# Minibinder variants against a Commensalibacter sulfurtransferase

The target was a sulfurtransferase from Commensalibacter.

Target sequence: MIPEIKPKEAWDLLKKDGQALLIDVRTPEEWEQVGYPELSSLGKEVIKISLQDRMGNRNVNFIRKLKKTVTQLDRPLLFLCLMGGRSRIAAILAKDEGYKNVYNIKEGFEGPANVNGVRGTIAGWLADNLPFTKKS

Starting binder sequence: SDEMAYDVFNFLASFTESELQGLSEELLNMLINYIATQNPELIKKFIKEAKALREEYKDDPKKVKQFSALIKAFKKYLAKQ

The two are predicted to dock like this:
């Protein structure tokens, strides 16, 4: 099965292991409108490879782009999306392609919505007050 | 949660018939099983939703085949449970 880790655990792994990579599988619209992890204090940069577009159409090039970006199959790959669904799909696909150390970041970047439909307050990268950037 | 299960449904629903048939049975079962781990009742609901999509796109033969293949995959999963 795919290991599930919380955003703070993902941060600690990225800090401790120079080979560990964060793969954000959200859409470009989400990166622009909501932001994405800021890893510069760790000497790293988030890798952005969409699993699907905003209409739900899958990115048929997802695995090809992943393989081009990460040629070493034993690097720890930490997959992130909005709340853990799309990133789990991405982790399953990566494992099927031979990547040996894949993780899903449960709770994701924004996490679940509260009763008012607002994300980022209950759980997730944002709720854990981890560094992020919002540039457009 | 149901939201995460919908992520998997939408992902699989974007596959053409030939692409879906090209997935190994093991990989397809892992993806569909993830839906069931979130909410086991959603498999039957997703069959109904895929049938509705097939009817909506009944004039597009590629989409009819696409959604028919998806329905078959979900039914095959249920038959093995």
């Amino acid at each position: 099965m795919i290991p599930e880790i919380k955003p703070k655990e993902a941060w600690d792994l990225l800090k401790k292991d120079g080979q560990a990579l964060l793969i954000d599988v959200r859409t470009p619209e989400e990166w622009e409108q909501v932001g994405y992890p800021e890893l510069s204090s760790l000497g790293k940069e988030v890798i952005k490879i969409s699993l699907q577009d905003r209409m739900g159409n899958r990115n048929v090039n997802f695995i090809r782009k992943l393989k081009k970006t990460v040629t070493q199959l034993d690097r720890p790959l930490l997959f992130l999306c909005l709340m853990g669904g799309r990133s789990r799909i991405a982790a399953i696909l990566a494992k099927d392609e031979g990547y040996k150390n894949v993780y899903n970041i449960k709770e994701g970047f924004e996490g679940p919505a509260n009763v008012n439909g607002v994300r980022g307050t209950i759980a997730g990268w944002l709720a854990d007050n981890l560094p992020f950037t919002k540039k457009s | 949660s149901d939201e995460m299960a919908y992520d998997v449904f939408n992902f699989l629903a974007s596959f053409t018939e030939s692409e879906l048939q090209g997935l190994s049975e093991e990989l397809l079962n892992m993806l569909i099983n993830y839906i069931a781990t979130q909410n086991p009742e959603l498999i039957k609901k997703f069959i109904k939703e895929a049938k509705a999509l097939r009817e909506e796109y009944k004039d597009d033969p590629k989409k009819v085949k696409q959604f028919s293949a998806l329905i078959k995959a979900f039914k095959k999963y249920l038959a093995k449970q």

All structures and binding effects described here were computed rather than measured.

## 1. Val8Glu + Asn10Glu + Phe11Tyr + Met30His

The starting binder served as the first parent, meaning the best design so far. On its first helix, Val8 lay against target Ile89, Asn10 grazed Gly56, and Phe11 contacted Leu51, Arg58, Ile89 and Leu93; on its third, Met30 met target Ile92. Predicted affinity decreased sharply with these four mutations, and no reliable complex emerged. Placing charged or polar groups against hydrophobic side chains was probably costly, although no single mutation could be blamed.

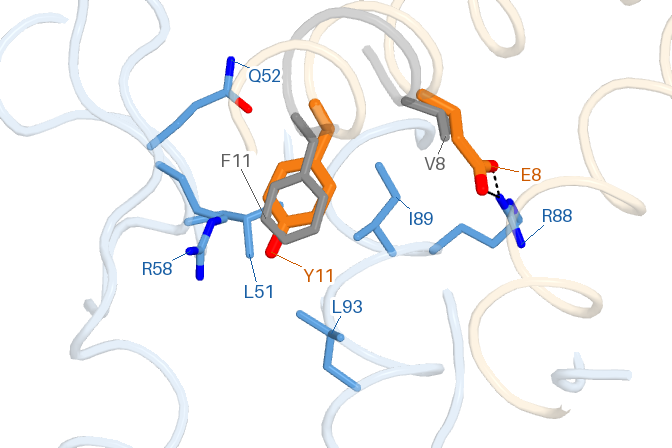
Phe11Tyr and Val8Glu near target Arg58, Ile89 and Leu93, with old side chains gray, new ones orange and target residues blue. Each close-up shows one of several predicted models, with close polar atoms joined by dashes; only those that persist from model to model count as bonds in the text.

## 2. Glu3Tyr + Asp7Thr + Ser14Ala + Met30Tyr

In the parent's first helix, Glu3 touched target Met83 and formed a salt bridge with Arg119, while Asp7 rested on target Gly85 and Arg86, hydrogen bonding to the latter's backbone. Ser14 skimmed target Gly56 and Arg58, and Met30 contacted target Ile92.

The calculation disfavored this design. The salt bridge and hydrogen bond disappeared, and binder Leu31 left target Ile89. Together these losses may have outweighed Tyr30's added contact with target Met1.

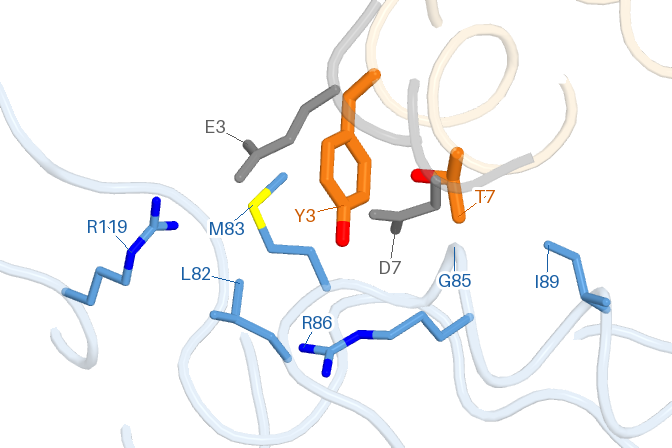
Asp7Thr and Glu3Tyr beside target Met83, Gly85, Arg86 and Arg119.

## 3. Glu3Arg + Phe15Gln

This design altered binder Glu3, the partner of target Arg119, and Phe15, a loop residue lying against target Arg58. It was expected to be a much weaker binder and could not be placed with confidence. Repulsion between Arg3 and target Arg119, or loss of nonpolar packing at position 15, could have contributed.

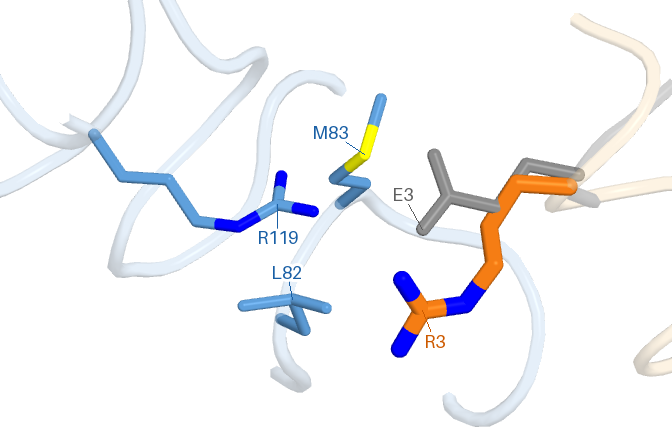
Glu3Arg with target Leu82, Met83 and Arg119.

## 4. Asp7Gly + Val8Leu + Glu19Asp + Tyr34Ile

Binder Asp7 had contacted target Gly85 and Arg86, and Val8 target Ile89. Glu19, on the second helix, paired with target Arg58, while Tyr34, on the third, leaned on target Arg88. The combination was strongly disfavored by the calculation, leaving the binding geometry uncertain. Glycine may have destabilized the first helix, and the shorter aspartate may have reached Arg58 poorly.

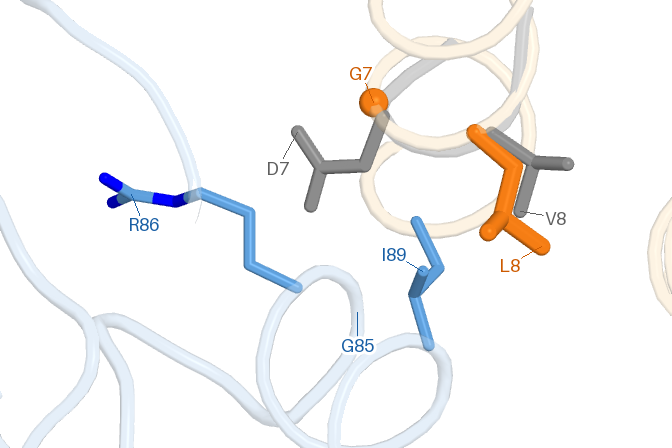
Asp7Gly and Val8Leu overlaid on the parent's pose, near target Gly85, Arg86 and Ile89.

## 5. Ser1Ile + Phe11Tyr + Ser14Phe + Phe15Gln

The two binder serines made only glancing contacts, Ser1 with target Met83 and Ser14 with Gly56 and Arg58. Both phenylalanines met target Arg58, and Phe11 also reached Leu51, Ile89 and Leu93. A large decrease in predicted affinity followed. No dependable structure was available to explain it, though a buried hydroxyl at position 11 or crowding at 14 was plausible.

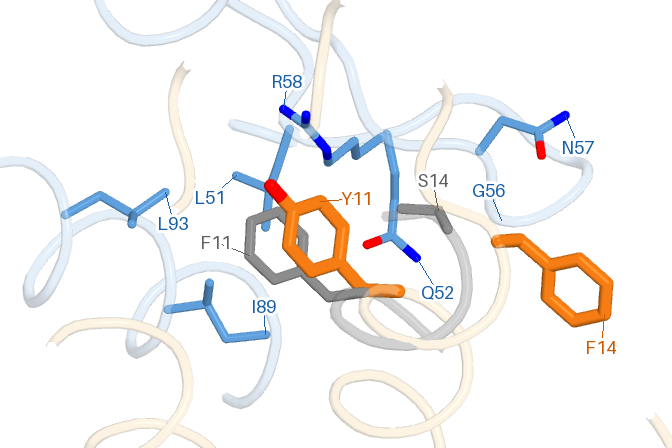
Phe11Tyr and Ser14Phe overlaid on the parent's pose, near target Gly56, Arg58, Ile89 and Leu93.

## 6. Thr37Glu

Thr37, on the binder's third helix, had no persistent contact with the target. With glutamate there, predicted affinity increased, and this design became the parent. Glu37 formed a salt bridge with target Arg88, apparently supplying the reach and negative charge that threonine lacked.

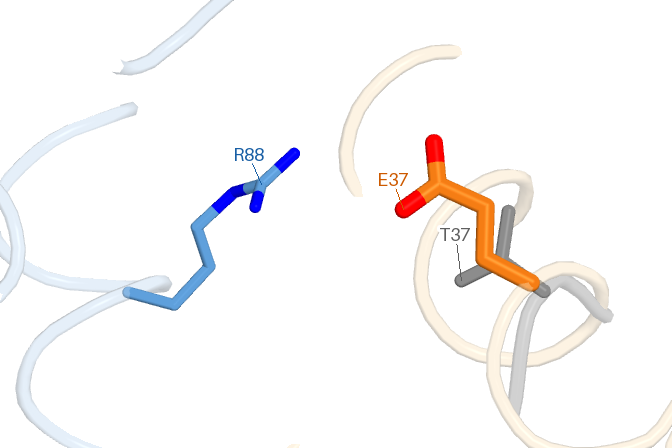
Thr37Glu beside target Arg88.

## 7. Glu37Met

Methionine replaced the binder glutamate paired with target Arg88. The design was expected to be a weaker binder. Met37 only brushed Arg88, and binder Asp7 lost its packing against target Gly85. Because methionine is also long, the comparison suggested that charge mattered more than length alone.

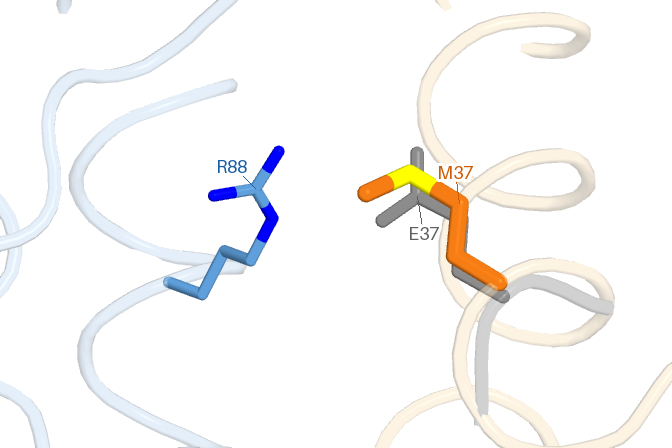
Glu37Met beside target Arg88.

## 8. Phe15Leu

The binder's loop residue Phe15, which rested against target Arg58, was changed to leucine. The calculation disfavored the mutation, and the parent was retained. Leu15 still lay against Arg58, so the contacts did not explain the difference.

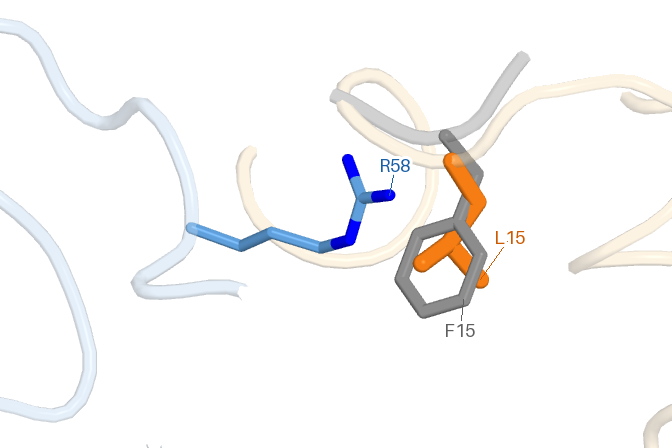
Phe15Leu next to target Arg58.

## 9. Leu31Phe

Leu31, on the binder's third helix, contacted target Ile89 and Ile92. Phenylalanine left predicted affinity essentially unchanged and was not carried forward. Phe31 kept those contacts and reached target Leu93, but binder Leu27 lost its own contact with that residue. The larger ring seemed to redistribute packing without adding to it.

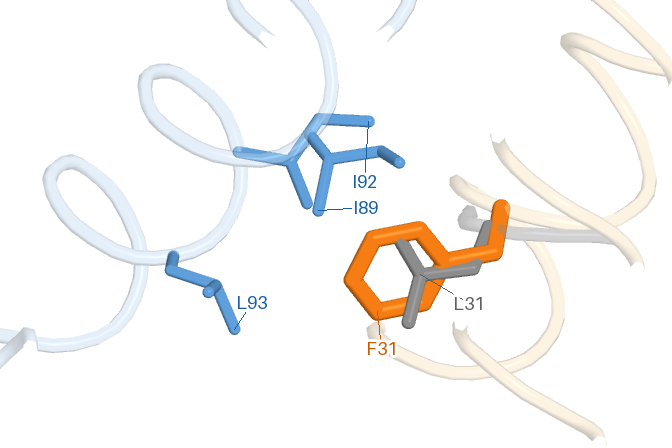
Leu31Phe among target Ile89, Ile92 and Leu93.

## 10. Ser14Tyr

In this parent, the backbone of Ser14 hydrogen bonded to target Arg58. Tyrosine lowered predicted affinity greatly, and no convincing bound arrangement was found. A backbone bond does not itself require serine, so the likelier problem was fitting a bulky ring beside the target loop.

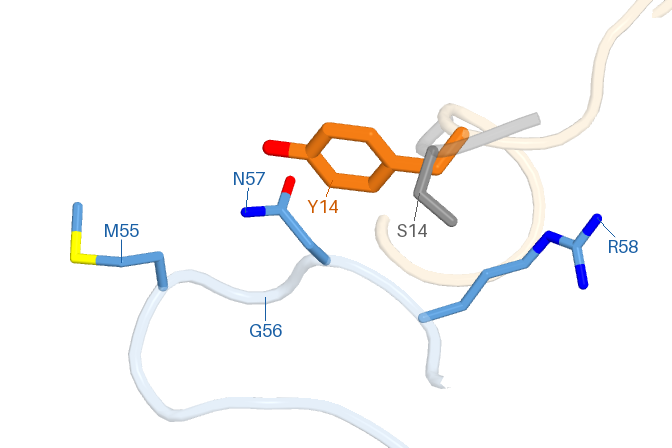
Ser14Tyr alongside target Met55, Gly56, Asn57 and Arg58.

## 11. Glu37Ser + Glu55Arg

Binder Glu37 paired with target Arg88, whereas Glu55, on the fourth helix, had no lasting target contact. Predicted affinity decreased when both were replaced. Neither new residue engaged the target steadily, although binder Ser14 gained packing against target Arg58. The missing salt bridge was the probable cause, as with Glu37Met.

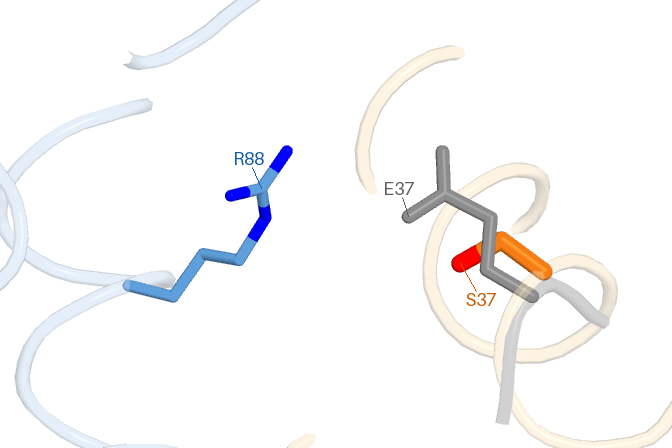
Glu37Ser beside target Arg88.

## 12. Glu3Ile + Ser14Arg

Binder Glu3 had engaged target Met83 and Arg119, and the Ser14 backbone had bonded to target Arg58. This pair of mutations was disfavored by the calculation.

Arg14 lay against target Gly56 and Arg58 and hydrogen bonded to Asn57 and the Met55 backbone. Binder Ser24 also gained a bond to target Asp96, and Leu27 reached target Ile92. However, Ile3 made no steady contact, and binder Asp7 lost its bond to target Arg86. The losses along the first helix, perhaps with a cost for accommodating arginine, appeared to outweigh the gains.

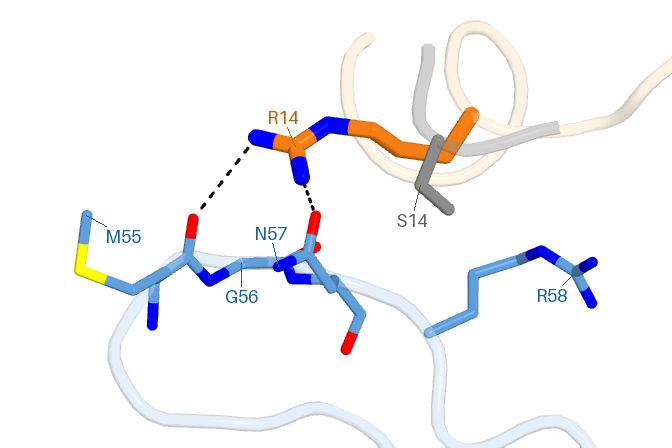
Ser14Arg alongside target Met55, Gly56, Asn57 and Arg58.

## 13. Ser14Arg + Glu37Lys

Basic residues replaced binder Ser14, bonded through its backbone to target Arg58, and Glu37, paired with target Arg88. The result was expected to be a far weaker binder, and its placement was uncertain. Since Arg14 had allowed a defined complex in design 12, repulsion between Lys37 and target Arg88 was a reasonable suspect.

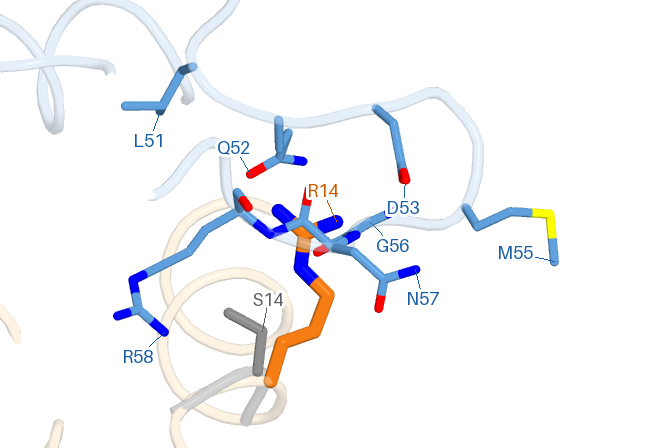
Ser14Arg overlaid on the parent's pose, near target Met55, Gly56, Asn57 and Arg58.

## 14. Phe11Leu

Binder Phe11 spanned target Leu51, Arg58, Ile89 and Leu93. Changing it alone to leucine caused a steep decrease in predicted affinity, with no trustworthy complex. Hydrophobicity was apparently insufficient: the ring's size and flat shape were probably needed to bridge the target's loop and helix.

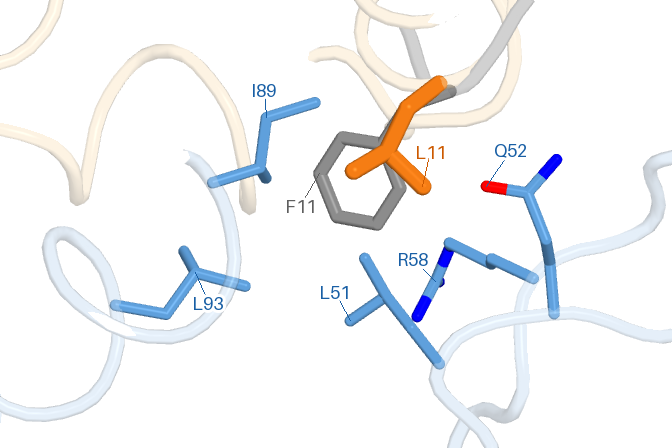
Phe11Leu among target Leu51, Arg58, Ile89 and Leu93.

## 15. Phe15Leu + Tyr34Met

Binder Phe15 and Tyr34 lay against target Arg58 and Arg88, respectively. The calculation strongly favored this design, which became the parent.

Leu15 maintained the Arg58 contact, while Met34 touched target Ile89 and Ile92 as well as Arg88. Binder Phe11 gained contact with target Gln52, and Ser14 met target Asn57 and bonded to the Arg58 backbone. Phe15Leu alone had been disfavored in the same parent, which pointed to Tyr34Met as the source of the gain, at least alongside Leu15. Flexible methionine probably fitted the target helix better than the rigid ring.

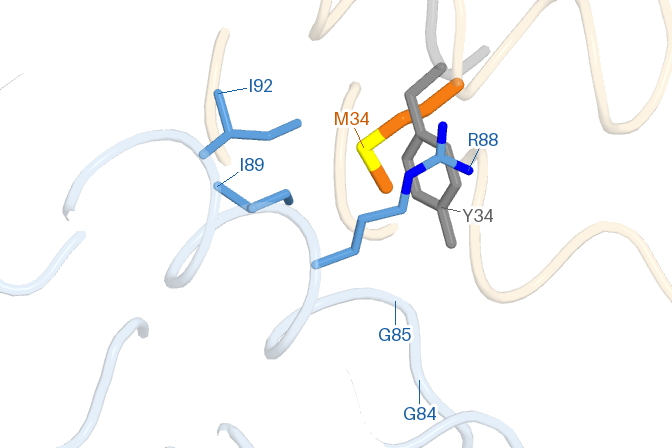
Tyr34Met near target Arg88, Ile89 and Ile92.

## 16. Glu3Gln + Asp7Ala

Two acids on the binder's first helix were neutralized. Glu3 had contacted target Met83 and Arg119, while Asp7 had rested on target Gly85 and Arg86, hydrogen bonding to the Arg86 backbone and, through its own backbone, to Gln52. Predicted affinity decreased markedly, and the complex was poorly defined. The mutations presumably removed polar interactions without providing packing in return.

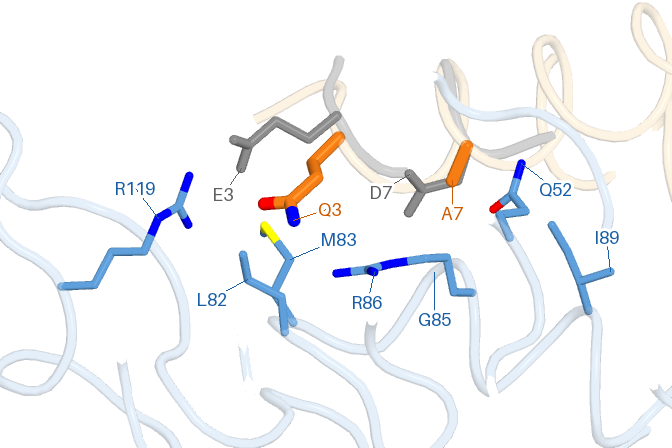
Asp7Ala and Glu3Gln overlaid on the parent's pose, near target Gln52, Met83, Arg86 and Arg119.

## 17. Leu15Val + Glu19Tyr

Both binder residues engaged target Arg58, Leu15 by packing and Glu19 through a salt bridge. Replacing them was heavily disfavored by the calculation. Val15 scarcely reached Arg58, Tyr19 only grazed target Leu93, and binder Phe11 also lost contact with Arg58. The residues surrounding this arginine therefore seemed to work as a group.

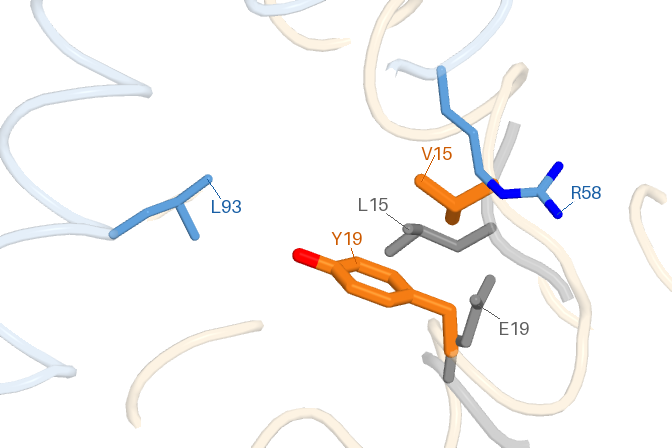
Glu19Tyr and Leu15Val with target Arg58 and Leu93.

## 18. Met4His + Asp7Leu + Glu26Lys + Leu27Ala

On the binder's first helix, Met4 touched target Gly85, and Asp7 engaged target Gln52, Gly85 and Arg86. On the third, Glu26 had no stable partner and Leu27 met target Asp96. Predicted affinity increased, and all four mutations were kept.

His4 stayed against Gly85 and hydrogen bonded to its backbone. Leu7 gave up the aspartate's hydrogen bonds but covered target Gly85, Arg86 and Ile89. Lys26 reached target Met1, and Ala27 remained against Asp96, possibly making room for the new hydrogen bonds from binder Ser24 to that residue. Binder Ser14 also gained a bond to target Arg58. These gains apparently offset Glu3's separation from target Met83 and Arg119 and Phe11's from Leu51, although no mutation could be credited individually.

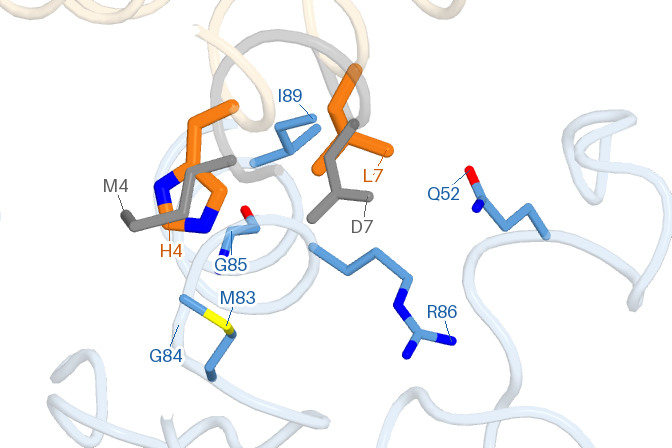
Asp7Leu and Met4His near target Gln52, Gly85, Arg86 and Ile89.

## Final design and predicted preferences of the target

Design 18 ranked best overall and was expected to be a much stronger binder than the start, with a confidently modelled interface. It carried Met4His + Asp7Leu + Phe15Leu + Glu26Lys + Leu27Ala + Tyr34Met + Thr37Glu.

Final binder sequence: SDEHAYLVFNFLASLTESELQGLSEKALNMLINMIAEQNPELIKKFIKEAKALREEYKDDPKKVKQFSALIKAFKKYLAKQ

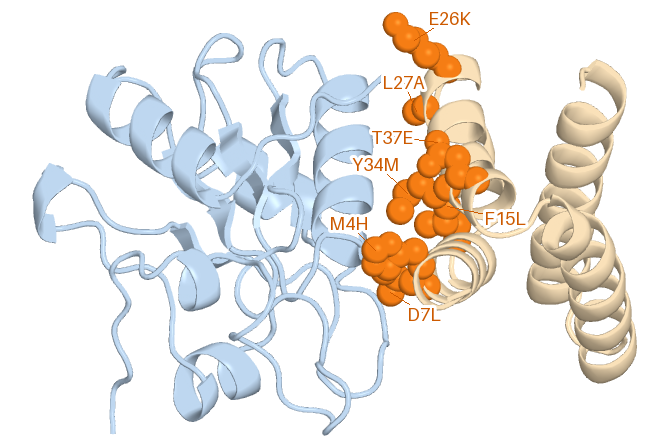
The final complex, with the target pale blue, the binder pale orange and side chains that differ from the start as orange spheres.

The predictions favored a nonpolar binder face over target Ile89, Ile92 and Leu93, built from Leu7, Val8, Phe11, Met30, Leu31 and Met34. The clearest evidence supported phenylalanine at 11 and flexible methionine at 34, while position 31 tolerated either leucine or phenylalanine.

Around this face, the calculation favored glutamates opposite target arginines: Glu37 at Arg88 and, on less direct evidence, Glu19 at Arg58, accompanied by a small Ser14 and a nonpolar Leu15. Binder His4 and Ser24 added hydrogen bonds to target Gly85 and Asp96, though their separate value was untested.

The changes to avoid, according to the predictions, were leucine at 11, an aromatic ring at 14, and loss or reversal of the charge at 37. Combinations that made the nonpolar face more polar or stripped contacts from target Arg58 were also disfavored. Giving up the polar contacts of binder positions 3 and 7 was favored only in a design that extended the packing at 7 and gained hydrogen bonds elsewhere.